Interviewer: The target is a sigma-70 family RNA polymerase sigma factor from Actinomycetes.

Target sequence: MSAEQAALGRFVDEQGAALQRFAWLLTRDPERAADLTQTVLLRLARRGVADLADPATYARRALVNEHRSQGRTTGARVRALARLGAGPHAPGPDPAHASGERDAIWRALAALSDRQRAAVVLRYYEDLPDERIGEVLGCRPATVRSLVARAMPVLREALRSPTSERTSRDRPR

Starting minibinder: MKKKEREEIKRKIKELDKEYKEAFKKFRKKFRKFKKDDDDDDDELVTELIKIAFKMVKIFLAINYYLEQLEEAAEE

Backbone model:
């Protein structure tokens, strides 16, 4: 087994699931997340992992970039991963009522721009420092702080709104 | 996969489900407080809600991982 194959295998074992979770939070679509993750893993295989100082950051950056290039027609779409198909204790929607509390996180993430969403996920889900987030997003830490700061009023509004409908821009310029 | 390993996975799922329900209770309590008091800048409460929601996502994904392992082991 070559050193490159061993390095790639170790990366997939250590980071593959985390990469897929990150892709899922970015896309809010498990099928798109799987496709993005596979695309990035293939890129790593061709690029070579053994000579990368930080393959985890490289992979996340590649995910963000690939997600943005694919996002033309995507609107904010949420697809249930598995409602109750897996087992007796699988988490899922409250069967008693359609509750806004469980959907609140998905609505809030859907309301963010792609860059804001990536920044919020990297900071609060991945717990990364602003310098590392900047490396993933290709921007300075000050820009990361600005992305998160501008995300807060969007998240606040999304969490307060019981229903969110498409709003055409009616104002003339 | 051995029967002992399958029972261990089921036990882990049960523990994770309990953690999920506890996190959801906390989320609901804070969410109701957030909706009730809407007259000030509460970025800290928004941050807390997001963090709890992300914790719930982490638990949910861990459960799905273990459920997939049980499903694969049940395949003939």
């Amino acid at each position: 087994m070559s050193a490159e194959q061993a390095a790639l295998g170790r990366f997939v074992d250590e980071q593959g699931a985390a990469l897929q979770r990150f892709a899922w939070l970015l896309t809010r679509d498990p099928e798109r997340a799987a496709d993005l993750t596979q695309t990035v893993l293939l890129r790593l295989a061709r690029r070579g992992v053994a000579d990368l100082a930080d393959p985890a950051t490289y992979a996340r950056r590649a995910l963000v970039n690939e997600h943005r290039s694919q996002g033309r027609t995507t609107g904010a779409r949420v697809r249930a991963l598995a409602r109750l198909g897996a087992g007796p204790h699988a988490p899922g929607p409250d069967p008693a009522h359609a509750s806004g509390e469980r959907d609140a996180i998905w609505r809030a993430l859907a309301a963010l721009s792609d860059r804001q969403r990536a920044a919020v996920v990297l900071r609060y889900y991945e717990d990364l420092p602003d310098e590392r987030i900047g490396e993933v997003l290709g921007c300075r830490p000050a820009t990361v702080r600005s992305l998160v700061a501008r995300a807060m009023p969007v998240l606040r509004e999304a969490l307060r709104s019981p229903t969110s409908e498409r709003t055409s821009r009616d104002r003339p310029r | 996969m051995k029967k002992k390993e399958r029972e261990e996975i089921k036990r882990k799922i049960k523990e994770l489900d309990k953690e999920y329900k506890e996190a959801f209770k906390k989320f609901r309590k804070k969410f109701r407080k957030f909706k009730k008091d809407d007259d000030d800048d509460d970025d800290e409460l928004v941050t807390e809600l997001i963090k709890i929601a992300f914790k719930m996502v982490k638990i949910f994904l861990a459960i799905n991982y273990y459920l997939e392992q049980l499903e694969e082991a049940a395949e003939e």

Designer: The structures are predicted, and every binding outcome is computed from their interfaces rather than measured.

Interviewer: The first round substitutes F54A in the binder. Does predicted binding increase, decrease or stay unchanged?

Designer: It decreases sharply. Phe54, on the binder's second helix, lies against the target's Ile105, Leu109, Val120, Val121, Tyr124 and Tyr125. With alanine, the binder cannot be placed reliably, suggesting that this hydrophobic pocket needs a large anchor.

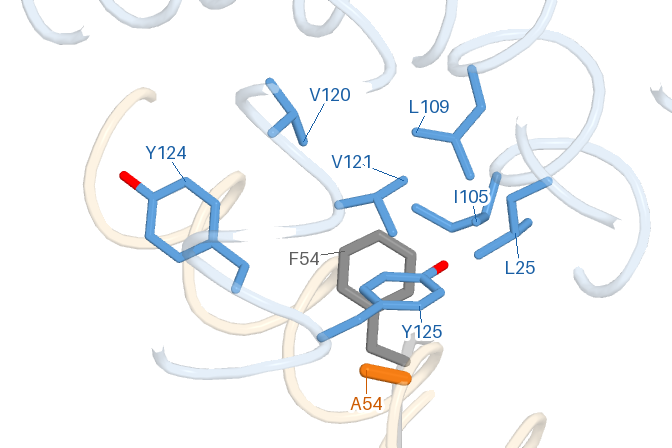
F54A near target Ile105, Leu109, Tyr124 and Tyr125, with the old side chain gray, the new one orange and target residues blue. Throughout, dashed lines are the polar contacts of just the one model drawn; the text counts only contacts that most of the models share.

Interviewer: Is modelled binding preserved, improved or reduced following F24L, R28Q, D42F and I63V?

Designer: Reduced. On the first helix, Leu24 loses phenylalanine's contact with target Arg102, and Gln28 only grazes target Glu101. In the loop, Phe42 touches target Arg156 but gives up aspartate's salt bridges to it and Arg160. Val63 loses target Pro91. Any of these could contribute.

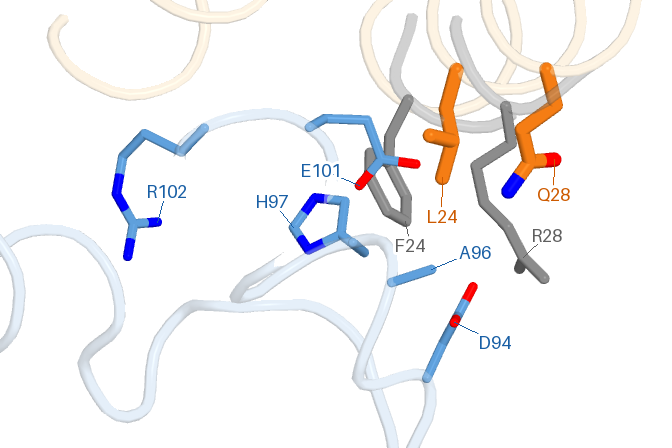
F24L and R28Q near target His97, Glu101 and Arg102.

Interviewer: Does N64T reduce predicted binding?

Designer: No, it holds about level. Neither side chain keeps a lasting target contact, although neighboring contacts rearrange. The starting design remains the template, the best so far.

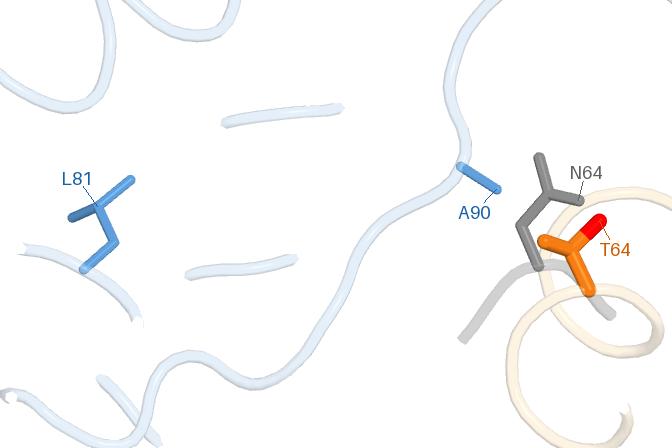
N64T near target Leu81 and Ala90.

Interviewer: How would you classify the computed effect of Y20E?

Designer: Essentially unchanged. Binder Tyr20 rests against target Pro91, whereas glutamate forms a salt bridge with target Arg102. One interaction may offset the other. It is not carried forward.

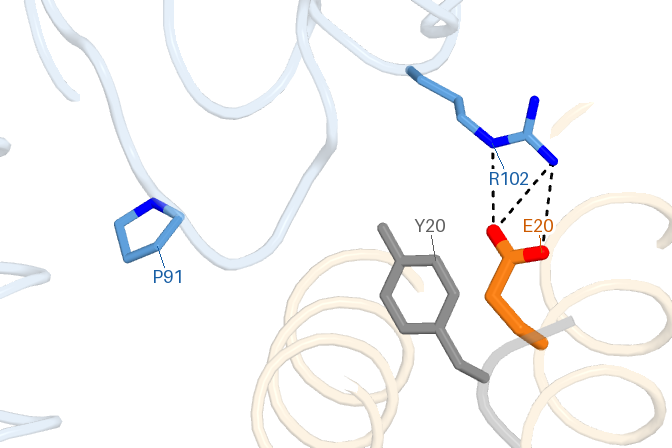
Y20E near target Pro91 and Arg102.

Interviewer: Do D42Y, D43A, K58F and I63V preserve, improve or reduce predicted binding?

Designer: They reduce it greatly. Binder Lys58 forms a salt bridge with target Asp127 and a hydrogen bond to the Tyr125 backbone. Phenylalanine can make neither, instead touching target Arg21, Leu25 and Tyr125. Tyr42 forfeits the loop's salt bridges, Ala43 hardly reaches target Met152, and Val63 loses Pro91 again. The binder also repositions, so the cause cannot be singled out.

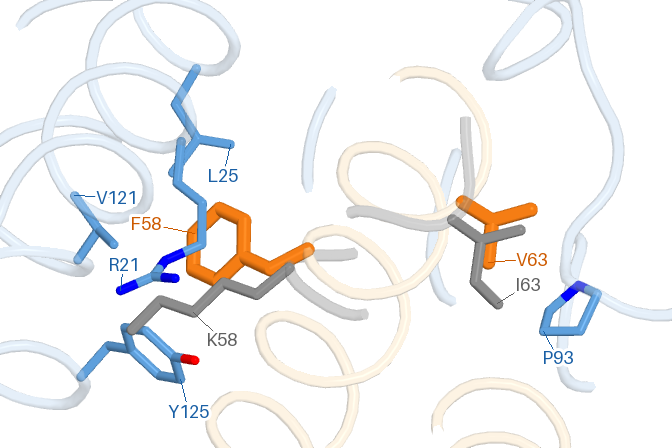
K58F and I63V near target Arg21, Leu25 and Tyr125, with the old binder overlaid on the new pose.

Interviewer: Does L67I weaken binding in the model?

Designer: No, it stays about the same. Neither residue makes steady contact with the target, so reshaping this side chain probably matters little. The template stays.

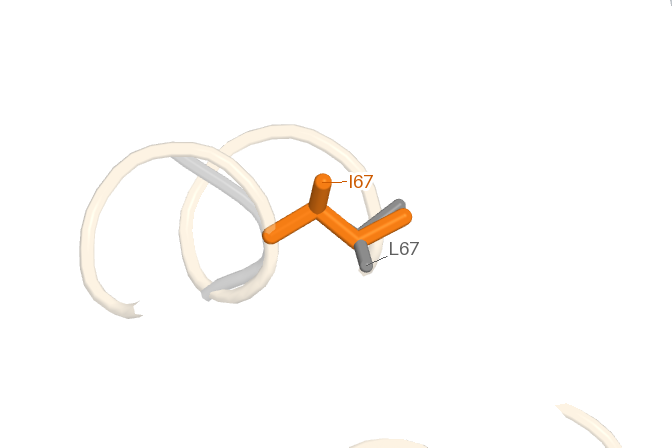
L67I, with the old binder overlaid on the new pose and no target residue close enough to draw.

Interviewer: With D37S, T47I, F60S and L67K, does predicted binding rise, fall or hold?

Designer: It rises, and this becomes the template. Ile47 keeps threonine's contact with target Tyr124 and adds Met152, plausibly suiting that nonpolar surface. Ser37 retains a backbone hydrogen bond to target Arg160, while Lys67 stays off the interface. Ser60 gives up target Trp24 and Pro91, while binder Val57 trades Trp24 for Trp106 and binder Met56 gains Arg102. No single substitution can take the credit.

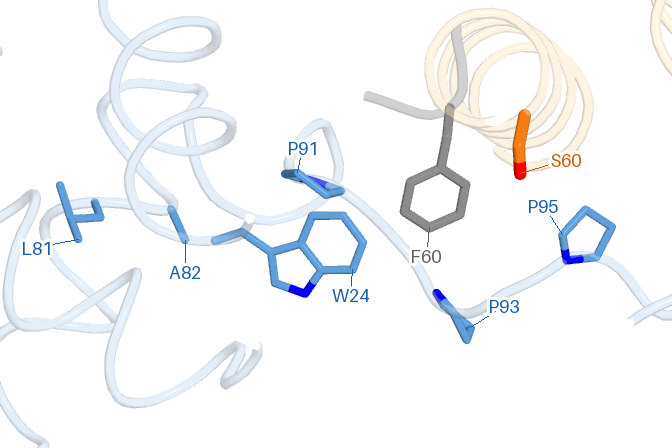
F60S near target Trp24 and Pro91.

Interviewer: Is computed binding preserved, improved or reduced after F27P, R28L, F34Y and V57I?

Designer: Greatly reduced. Pro27 loses target Glu101 and Ile105, and proline may also distort the helix. Tyr34 loses phenylalanine's hold on target Arg156, Leu159 and Arg160. Leu28 just brushes target Leu159, and Ile57 exchanges target Tyr125 for Trp24. The whole binder settles differently, blurring the individual effects.

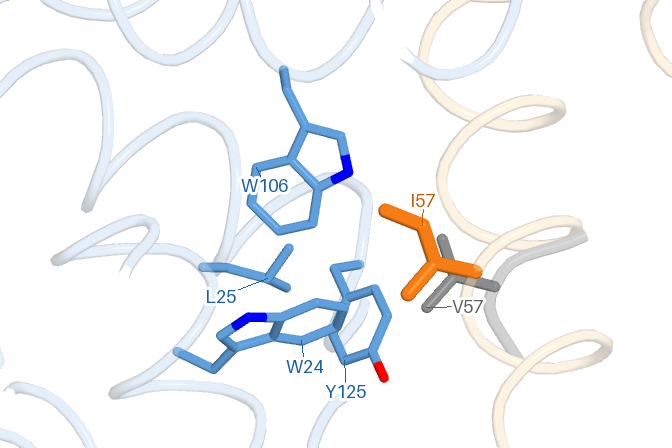
V57I near target Trp24, Trp106 and Tyr125.

Interviewer: Does I50L lower predicted binding?

Designer: No, it roughly holds. Both side chains meet target Leu155, and their matching size and hydrophobicity probably make them interchangeable here. The template keeps isoleucine.

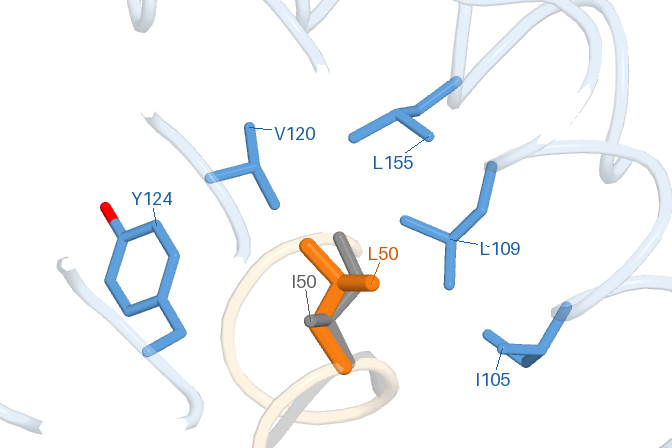
I50L near target Val120, Tyr124 and Leu155.

Interviewer: Does L61F increase, decrease or leave unchanged the modelled binding?

Designer: It increases it. Binder Leu61 touches target Arg21 and Pro91; phenylalanine keeps Arg21 and reaches Trp24 instead of Pro91. A flat ring may fit well against the arginine side chain and tryptophan's aromatic surface. Phe61 joins the template.

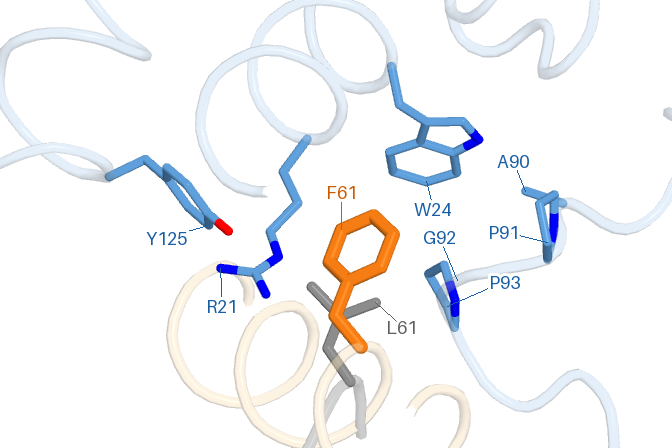
L61F near target Arg21, Trp24 and Pro91.

Interviewer: Do Y20L, F34Q, D42W and F61Y leave predicted binding preserved, improved or reduced?

Designer: Reduced, by a large margin. Leu20 lacks the hydrogen bond that the template's tyrosine makes to target Arg102, and Gln34 only skims Leu159 and Arg160. Trp42 gains contact with target Arg156 and Arg160, but Tyr61, though still aromatic, leaves Trp24 for Pro91. The salt bridge from binder Lys58 also disappears. The losses may add up.

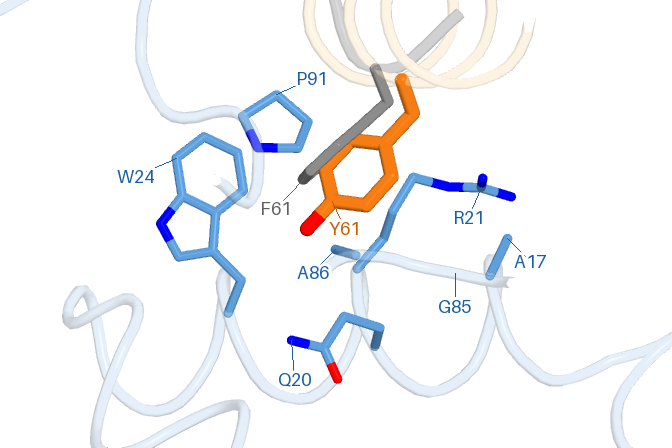
F61Y near target Arg21, Trp24 and Pro91.

Interviewer: Are F27D, R28N, F34I and S60M expected to reduce binding?

Designer: Yes, they are. Asp27 loses the ring's contacts with target Glu101 and Ile105, and Asn28 scarcely reaches Glu101, bringing no positive charge to complement it. Ile34 keeps only target Leu159, while Met60 gains Pro91. Losing the rings is a plausible cause, though neither change is isolated.

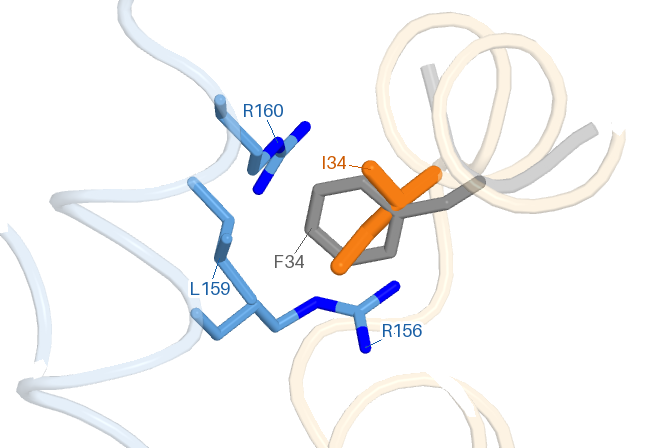
F34I near target Arg156, Leu159 and Arg160.

Interviewer: How would you classify predicted binding after K35L?

Designer: About unchanged. Binder Lys35 hydrogen-bonds to the backbone of target Leu159 and Arg160, which leucine only brushes. Those bonds appear dispensable, perhaps because water competes for them. The template keeps lysine.

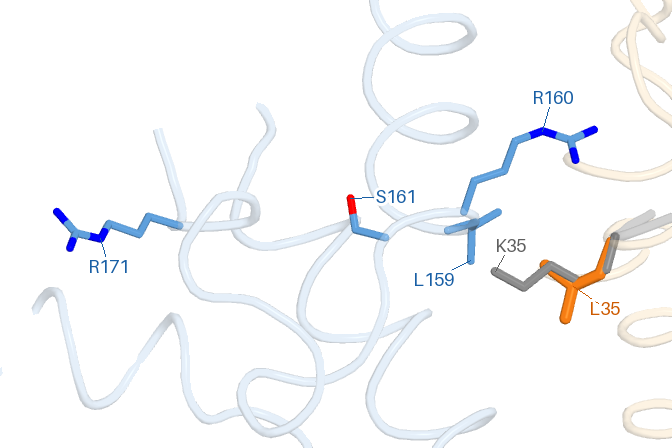
K35L near target Leu159, Arg160 and Ser161.

Interviewer: Is modelled binding preserved, improved or reduced with K35R, S37A, I50M and S60A?

Designer: Reduced. Arg35 loses lysine's hydrogen bonds, but so did leucine, at little cost. Ala37 keeps the backbone bond, Ala60 touches target Pro88, and Met50 reaches beyond target Leu155 to Val120 and Tyr124. Meanwhile, binder Val46 loses Met152, Val57 loses Tyr125 and Lys58 loses its salt bridge. The longer methionine might disturb that helix's fit, but this is uncertain.

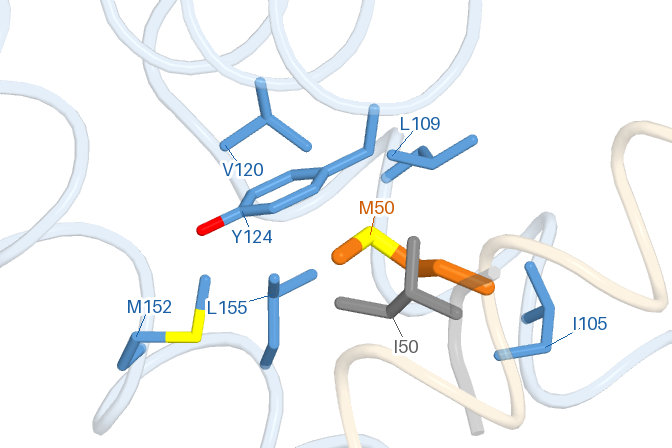
I50M near target Val120, Tyr124 and Leu155.

Interviewer: Does F54A reduce predicted binding in the current template?

Designer: Yes, severely. Here Phe54 contacts target Leu25, Trp106, Leu109, Val121, Tyr124 and Tyr125. Alanine retains only Tyr125, and binder Lys58 loses both polar links. The earlier gains apparently cannot compensate for an empty pocket.

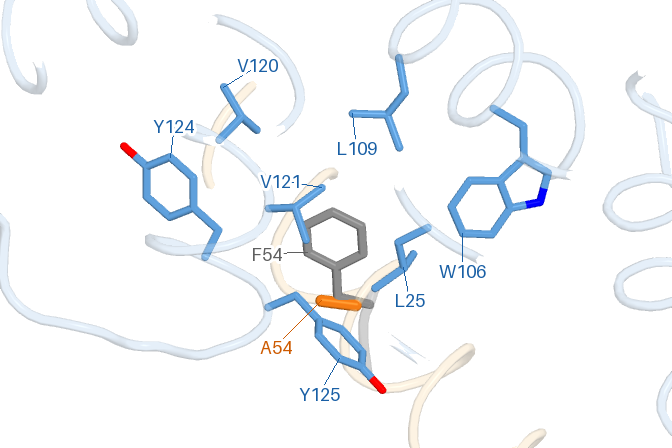
F54A near target Leu25, Trp106, Leu109, Tyr124 and Tyr125.

Interviewer: Which design is best overall?

Designer: The template carrying D37S, T47I, F60S, L61F and L67K. Its predicted binding is far better than the starting design's, and its interface is modelled with confidence.

Final sequence: MKKKEREEIKRKIKELDKEYKEAFKKFRKKFRKFKKSDDDDDDELVIELIKIAFKMVKISFAINYYKEQLEEAAEE

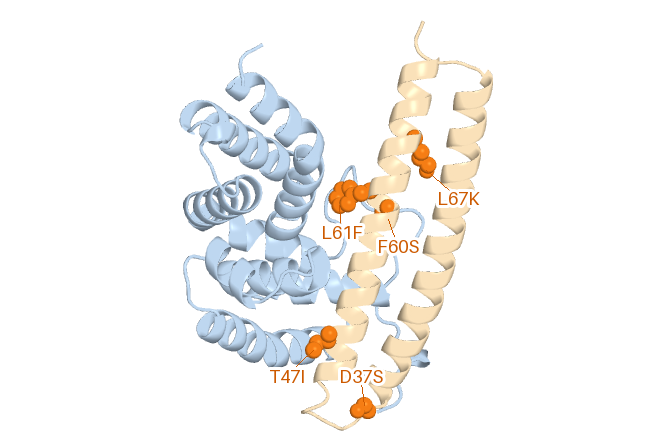
The final complex, with the target pale blue, the binder pale orange and side chains that differ from the start as orange spheres.

Interviewer: What does this target want from a binder?

Designer: The predictions most clearly favor a large hydrophobic anchor, Phe54, in the pocket by target Leu109, Val121, Tyr124 and Tyr125, and Phe61 against target Arg21 and Trp24. Isoleucine or leucine suits binder position 50, beside target Leu155.

With less certainty, since the evidence comes from combined substitutions, they favor Ile47 by target Met152, Phe27 by Ile105, Phe34 by Leu159, and Lys58 paired with Asp127. Binder positions 20, 35, 64 and 67 tolerate the single changes tried.

Above all, the predictions argue against shrinking Phe54. They also suggest caution about proline in the first helix, replacing its interface phenylalanines, or trading charged contacts for hydrophobic bulk.